Biochemist: Which surface does the binder cover? Our target is a carboxypeptidase regulatory-like domain-containing protein from Planctomycetia, and the design is a 70-residue minibinder.

Target: MLRRTLIALLFLIPLGFTGCGSGNPHLHGKVTFTDGTPLDKGSVCFLKEGYLARGQIKSDGSYEVGSLEENDGLPPGTYQVYIDGATVEDTRSPTGTSPMLDADMTKPETSGLTVTVPVDNGTLDITVKKPKKK

Starting binder: QNEREYIFRQIKQRLEKIMIKIMQKVVRIIVKFILYYLSKNGGISKPDVYSFEYYLRRALYRIIKRIFSQ

Structural biologist: It covers a strand, around target Tyr51 to Arg54, and a nearby loop carrying target Ser67, Leu68 and Glu69. The binder's second helix lies across them, with a little help from its first. Every structure and outcome here is computed by a prediction model, and real binding may differ.

Biochemist: With isoleucine in place of Phe8 and serine in place of Arg57, is the design going to bind worse?

Structural biologist: Yes, far worse in the prediction, with no reliable bound arrangement. Binder Phe8 has no lasting contact, but Arg57 lies against target Tyr51 and Leu68 and hydrogen-bonds to Tyr51 and the backbone of Leu52 and Ser67. Serine is probably too short to bridge strand and loop.

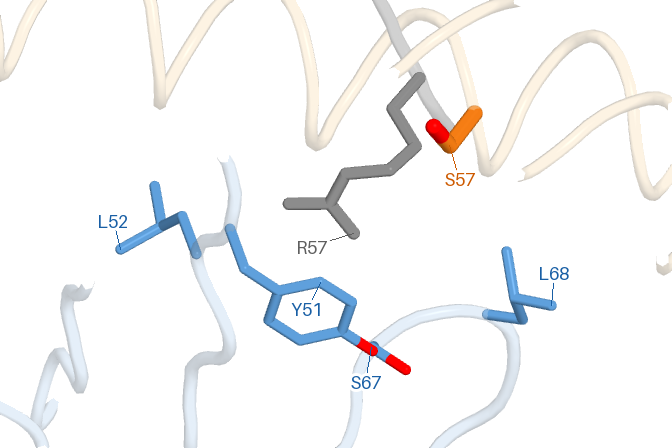
Serine in place of binder Arg57 near target Tyr51, Leu52, Ser67 and Leu68, with the old side chain gray, the new orange and target residues blue. Here and below, any dashes link polar atoms that lie close in one sampled model; the text counts only contacts that most of the models share.

Biochemist: What happens to binding with glutamine in place of Arg14 and isoleucine in place of Phe68?

Structural biologist: Predicted binding is roughly unchanged. Neither binder position engages the target steadily, before or after. The baseline, our best design so far, remains the starting sequence.

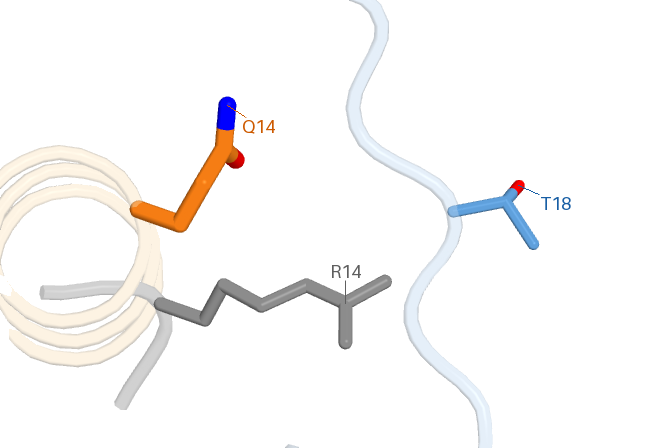
Glutamine in place of binder Arg14, with target Thr18.

Biochemist: If we introduce glutamate in place of both Arg14 and Tyr61, should we expect improvement?

Structural biologist: No, expect a steep decline, with no dependable placement on the target. Binder Tyr61 rests on target Leu68 and Glu69 and hydrogen-bonds to the latter. Glutamate removes the ring and may repel Glu69, though the swap at position 14 could contribute.

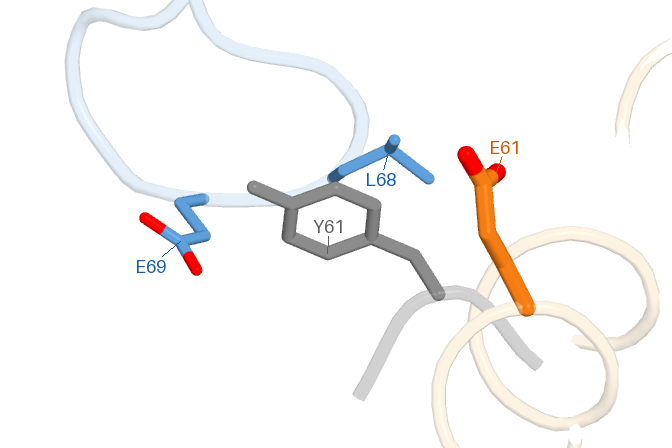
Glutamate in place of binder Tyr61, with target Leu68 and Glu69.

Biochemist: Does tryptophan in place of Glu5, with valine in place of Tyr54, gain affinity?

Structural biologist: No, predicted affinity falls sharply, and the complex becomes uncertain. Binder Glu5 is outside the interface, whereas Tyr54 spreads over target Leu52, Ala53 and Arg54. A small, branched valine probably cannot cover that stretch.

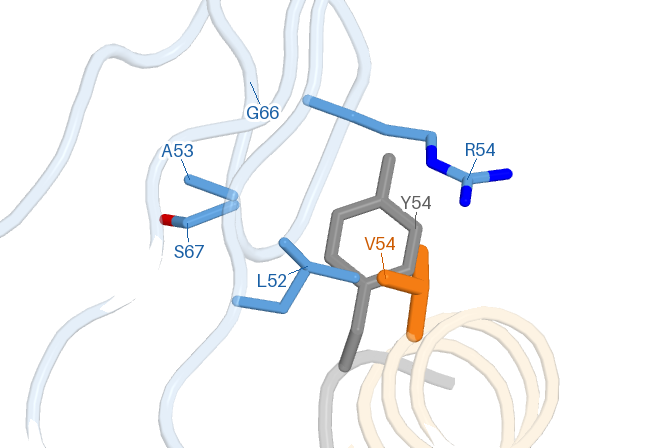
Valine in place of binder Tyr54, with target Leu52, Ala53 and Arg54.

Biochemist: Where does valine in place of Ile11, with alanine in place of Leu15, land relative to the baseline?

Structural biologist: On par, as modelled. Both swaps trim first-helix side chains that make no regular target contact, and neither is kept.

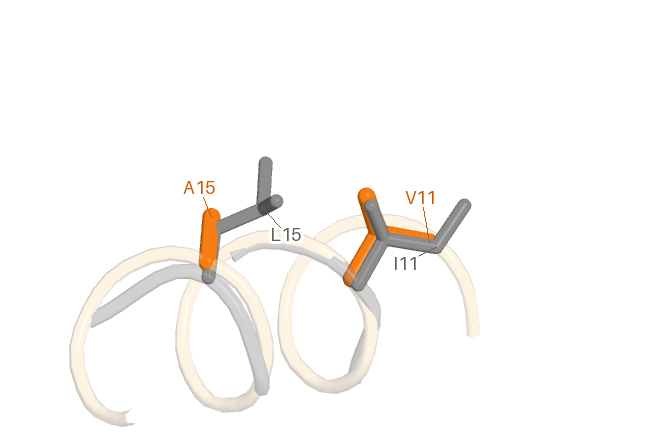
Valine and alanine in place of binder Ile11 and Leu15, with the old binder overlaid on the new pose and no target residue close enough to draw.

Biochemist: Will lysine in place of Val31 and arginine in place of Glu53 make binding worse?

Structural biologist: Yes, much worse by prediction, with no convincing complex. Binder Val31 only grazes target Gly50, while Glu53 sits against target Tyr51 and hydrogen-bonds to the Leu52 backbone. A carboxylate can accept a bond from a backbone amide and arginine's side chain cannot, which may explain part of the loss.

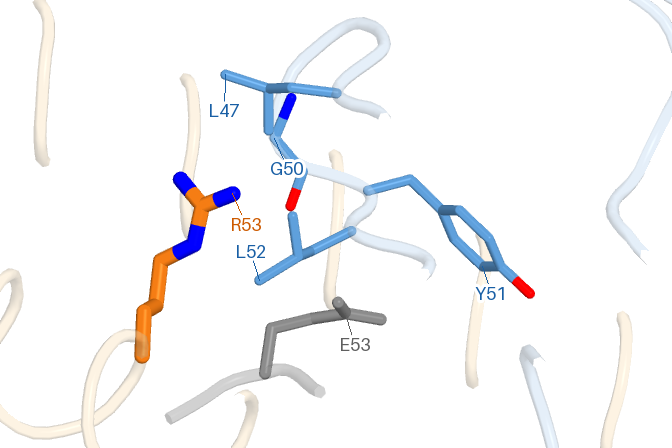
Arginine in place of binder Glu53, overlaid on the earlier pose, with target Gly50, Tyr51 and Leu52.

Biochemist: What happens if we go with alanine in place of Met19 and histidine in place of Tyr61?

Structural biologist: Little changes in computed binding, so the baseline stays. Binder position 19 is off the interface. Histidine loses the hydrogen bond to target Glu69 but still covers it and Leu68, suggesting that the ring matters more than the bond.

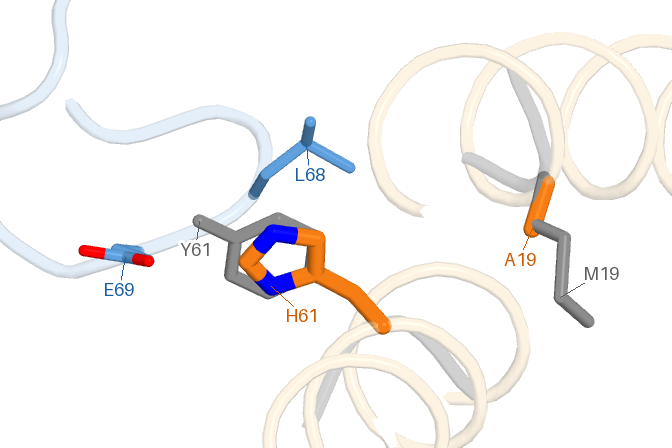
Histidine and alanine in place of binder Tyr61 and Met19, with the old binder overlaid on the new pose and target Leu68 and Glu69 shown.

Biochemist: Should we expect improvement from serine in place of Glu3 and leucine in place of Ser51?

Structural biologist: Yes, improvement is expected, and both swaps enter the baseline. Binder Ser51 hardly reaches target Leu52, but leucine settles against target Arg54, whose long side chain offers some nonpolar surface. That is the likelier cause, since position 3 stays out of contact.

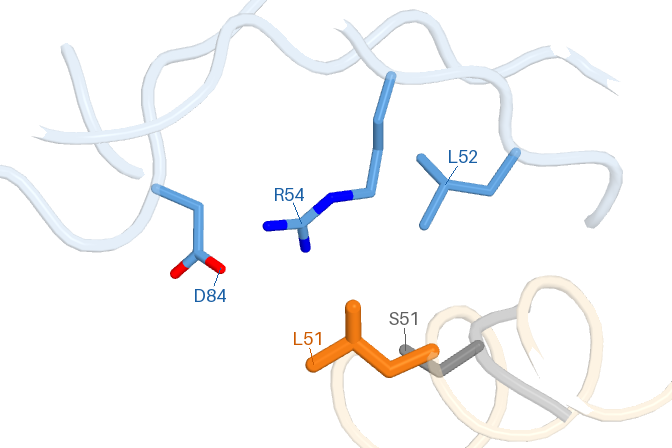
Leucine in place of binder Ser51, with target Leu52, Arg54 and Asp84.

Biochemist: Is leucine in place of Lys17, with serine in place of Tyr61, a gain in affinity?

Structural biologist: No, modelled affinity drops. Binder position 17 loses only a glancing touch on target Gly21, while Ser61 merely brushes target Leu68. A new salt bridge from binder Lys65 to target Glu69 apparently cannot make up for the ring.

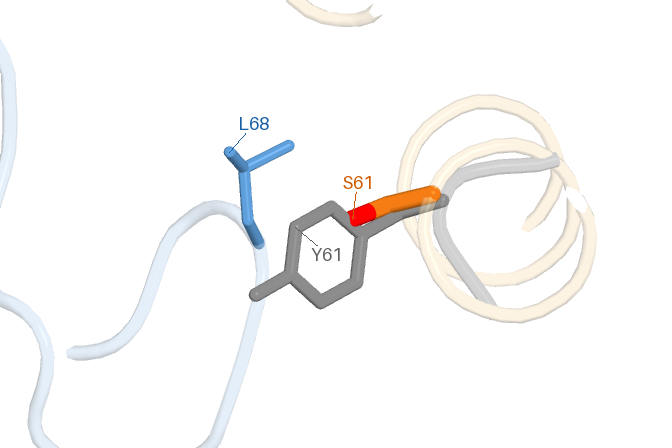
Serine in place of binder Tyr61 near target Leu68, with the old binder overlaid on the new pose.

Biochemist: Where does tyrosine in place of both Ile11 and Arg58 land?

Structural biologist: Far below the baseline in predicted binding, without a trustworthy pose. Of the two binder residues, only Arg58 meets the target, along Leu68 and Glu69. A flexible, positive side chain plausibly suits this acidic loop better than a rigid ring.

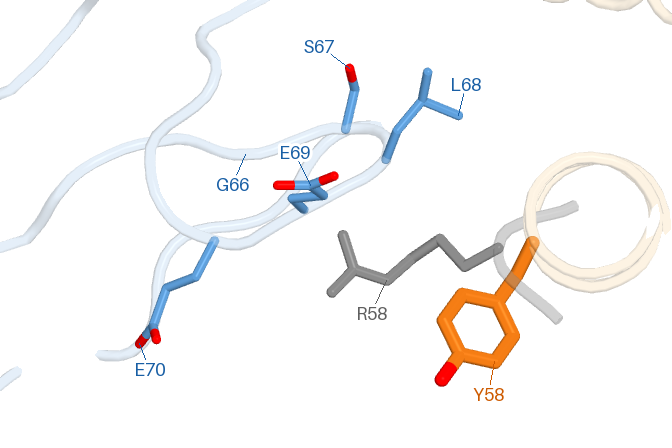
Tyrosine in place of binder Arg58, with target Leu68, Glu69 and Glu70.

Biochemist: Is a variant with serine in place of Gln1 and glutamine in place of Pro47 going to bind worse?

Structural biologist: No, it is predicted to bind better, and both swaps carry forward. Neither old residue holds the target, nor does Ser1. Binder Gln47, however, hydrogen-bonds to the backbone of target Thr106 and leans on Pro108, so the gain may come from a wider interface.

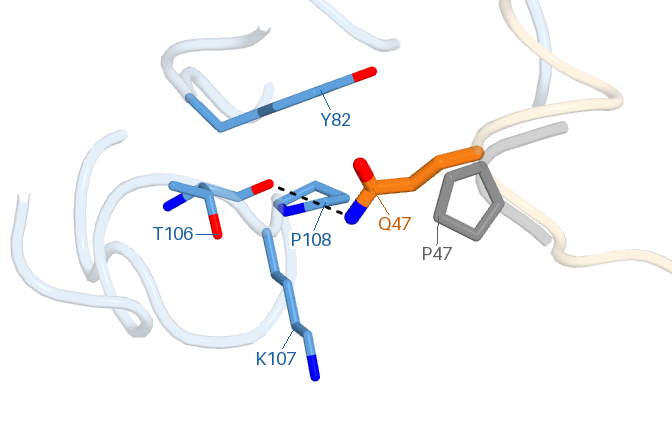
Glutamine in place of binder Pro47, with target Tyr82, Thr106, Lys107 and Pro108.

Biochemist: On that baseline, what happens with phenylalanine in place of Ile18 and valine in place of Tyr54?

Structural biologist: Modelled binding gets much weaker. Binder position 18 stays uninvolved, while valine reaches target Leu52 and Arg54 but misses Ala53. Binder Glu53 and Arg57 also lose their respective bonds to target Leu52 and Tyr51, so the large ring may help position its neighbours.

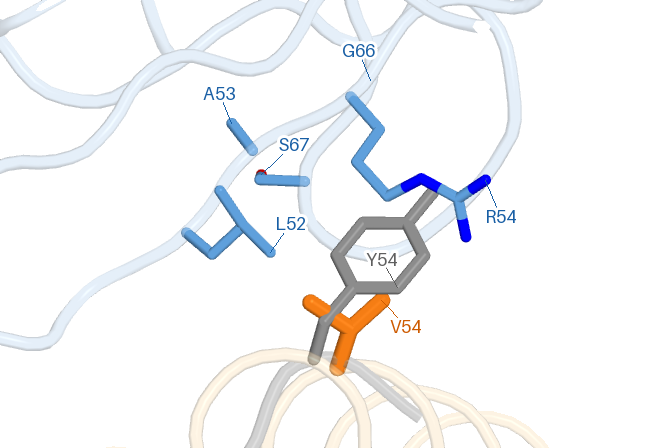
Valine in place of binder Tyr54, with target Leu52 to Arg54, Gly66 and Ser67.

Biochemist: If we introduce asparagine in place of both Gln24 and Tyr61, should the binder improve?

Structural biologist: No, expect a large decline. Binder Gln24 rests on target Leu68, which the shorter asparagine scarcely reaches. Asn61 keeps target Leu68 but loses Glu69, and binder Glu53 loses its backbone bond. Either swap could be responsible.

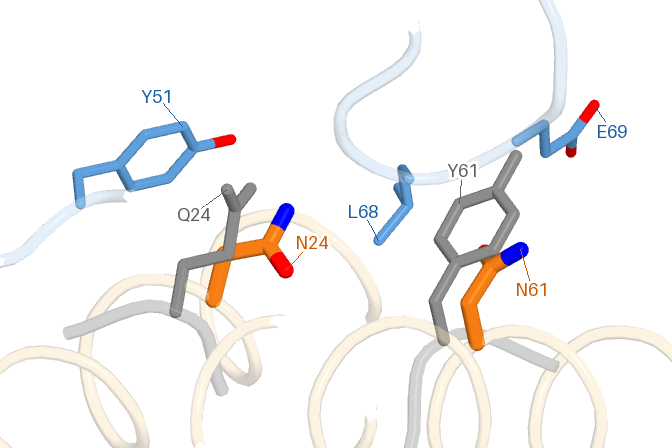
Asparagine in place of binder Tyr61 and Gln24, with target Tyr51, Leu68 and Glu69.

Biochemist: Is lysine in place of both Arg28 and Arg57 a gain-of-affinity step?

Structural biologist: No, it greatly reduces predicted affinity. Binder position 28 loses its bond to the backbone of target Glu49, and Lys57 just skims target Tyr51 and Leu68. Charge is preserved, so arginine's broad, hydrogen-bonding tip is probably what is missed.

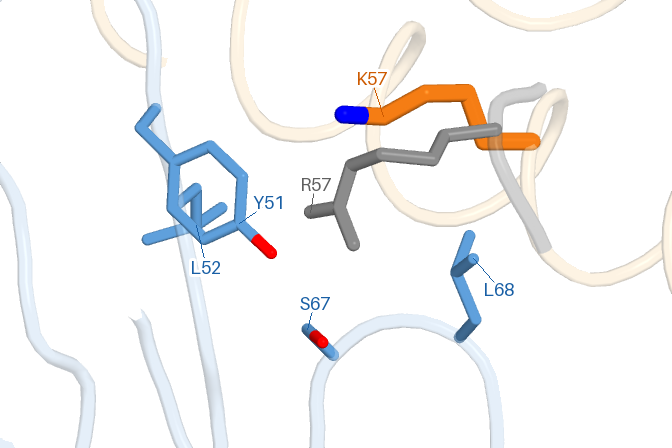
Lysine in place of binder Arg57, with target Tyr51, Leu52, Ser67 and Leu68.

Biochemist: Where do we land with isoleucine in place of Lys17 and asparagine in place of Glu53?

Structural biologist: Far below the baseline, by prediction, and with no settled pose. Binder Lys17 has no stable contact to lose. Asparagine, shorter than glutamate and uncharged, may fail to hold the backbone of target Leu52.

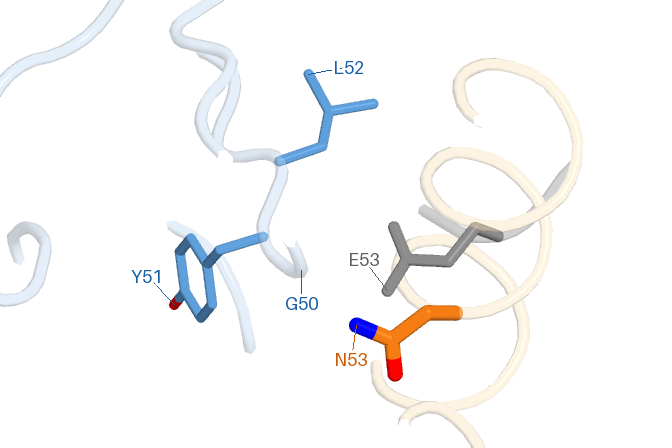
Asparagine in place of binder Glu53, with target Gly50, Tyr51 and Leu52.

Biochemist: Will tryptophan in place of Lys21 and lysine in place of Glu53 weaken binding?

Structural biologist: Yes, a large loss is predicted. Binder position 21 remains out of contact. Lys53 bonds to the backbone of target Gly50 instead of Leu52, while binder Gln47, Arg57 and Arg58 each lose hydrogen bonding. Trading an acceptor for a donor may shift the helix.

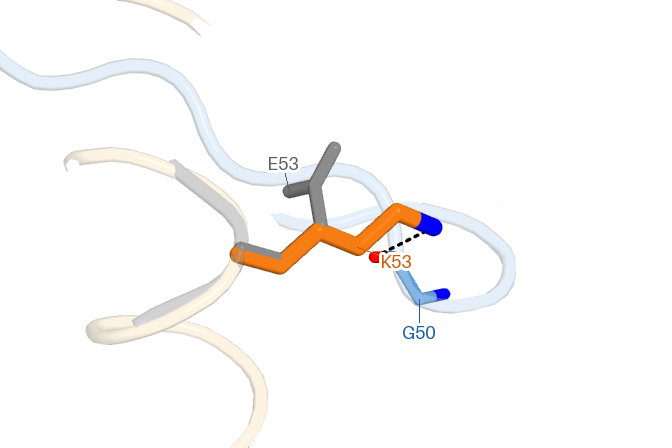
Lysine in place of binder Glu53 near target Gly50, with the old binder overlaid on the new pose.

Biochemist: What happens with phenylalanine in place of Lys21 and methionine in place of Tyr61?

Structural biologist: Computed binding gets weaker. Binder Phe21 finds no partner, and Met61 covers target Leu68 and Glu69 without the hydrogen bond. Bonds to target Thr106, Leu52 and Tyr51 disappear too. Given the histidine result, a flat ring seems preferable to a flexible chain.

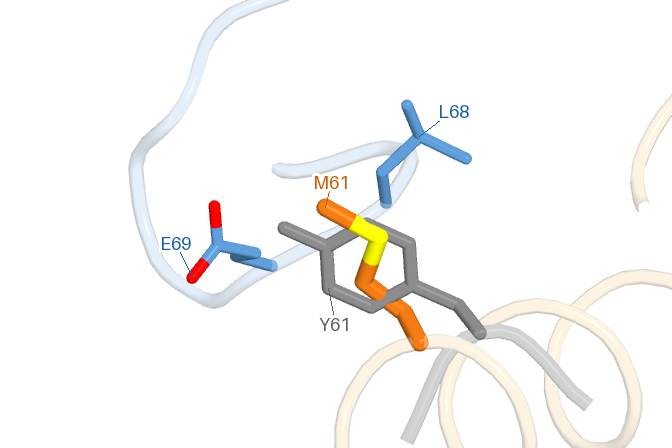
Methionine in place of binder Tyr61, with target Leu68 and Glu69.

Biochemist: With alanine in place of Arg28 and histidine in place of Tyr50, should we expect improvement?

Structural biologist: Yes, a gain is expected, and both join the baseline. Binder His50 keeps target Leu47 and Leu52 but leaves Gly50, and Ala28 gives up the bond to target Glu49. Binder Gln24 gains a hydrogen bond to target Tyr51, while Arg58 loses its bond to the target's Glu69 backbone and its salt bridge with Glu70. These mixed changes don't clearly explain the gain.

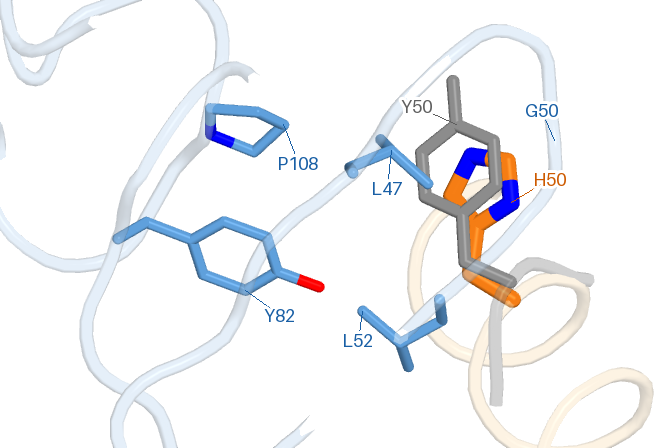
Histidine in place of binder Tyr50, with target Leu47, Gly50 and Leu52.

Biochemist: Does alanine in place of Leu38, with phenylalanine in place of Tyr54, gain affinity?

Structural biologist: No, predicted affinity falls. Binder Phe54 still covers target Leu52, Ala53 and Arg54, and position 38 stays off the interface, so the contacts give no clear reason. The missing hydroxyl or altered packing within the binder could matter.

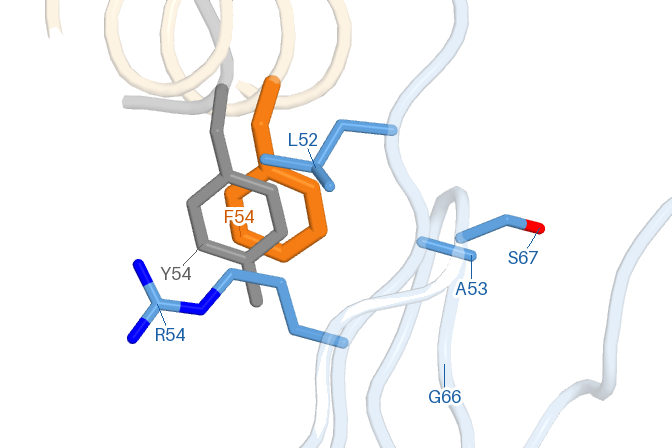
Phenylalanine in place of binder Tyr54, with target Leu52, Ala53 and Arg54.

Biochemist: Which design comes out best overall?

Structural biologist: The one carrying Ser1, Ser3, Ala28, Gln47, His50 and Leu51. It is predicted to bind far better than the start, with a confidently modelled interface.

Final binder: SNSREYIFRQIKQRLEKIMIKIMQKVVAIIVKFILYYLSKNGGISKQDVHLFEYYLRRALYRIIKRIFSQ

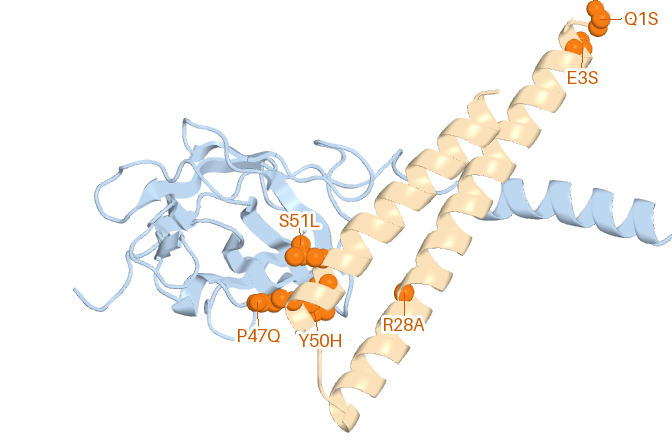
The final complex, with the target pale blue, the binder pale orange and side chains that differ from the start as orange spheres.

Biochemist: So what does this target want from a binder?

Structural biologist: The predictions favor a helix that joins strand to loop through backbone hydrogen bonds and broad side chains. That means binder Glu53 for the backbone of target Leu52, Arg57 bridging to the target's Ser67, and Tyr54 across the strand. Beside target Leu68 and Glu69, they favor binder Arg58 and a ring at 61, either tyrosine or histidine.

Around that core, they favor binder Leu51 against target Arg54, Gln47 reaching target Thr106, His50 over target Leu47 and Leu52, and Gln24 by target Tyr51. Because swaps come in pairs, each preference is an inference. The predictions argue against a positive or shortened side chain at 53, serine or lysine at 57, valine or even phenylalanine at 54, tyrosine at 58, and losing the ring at 61.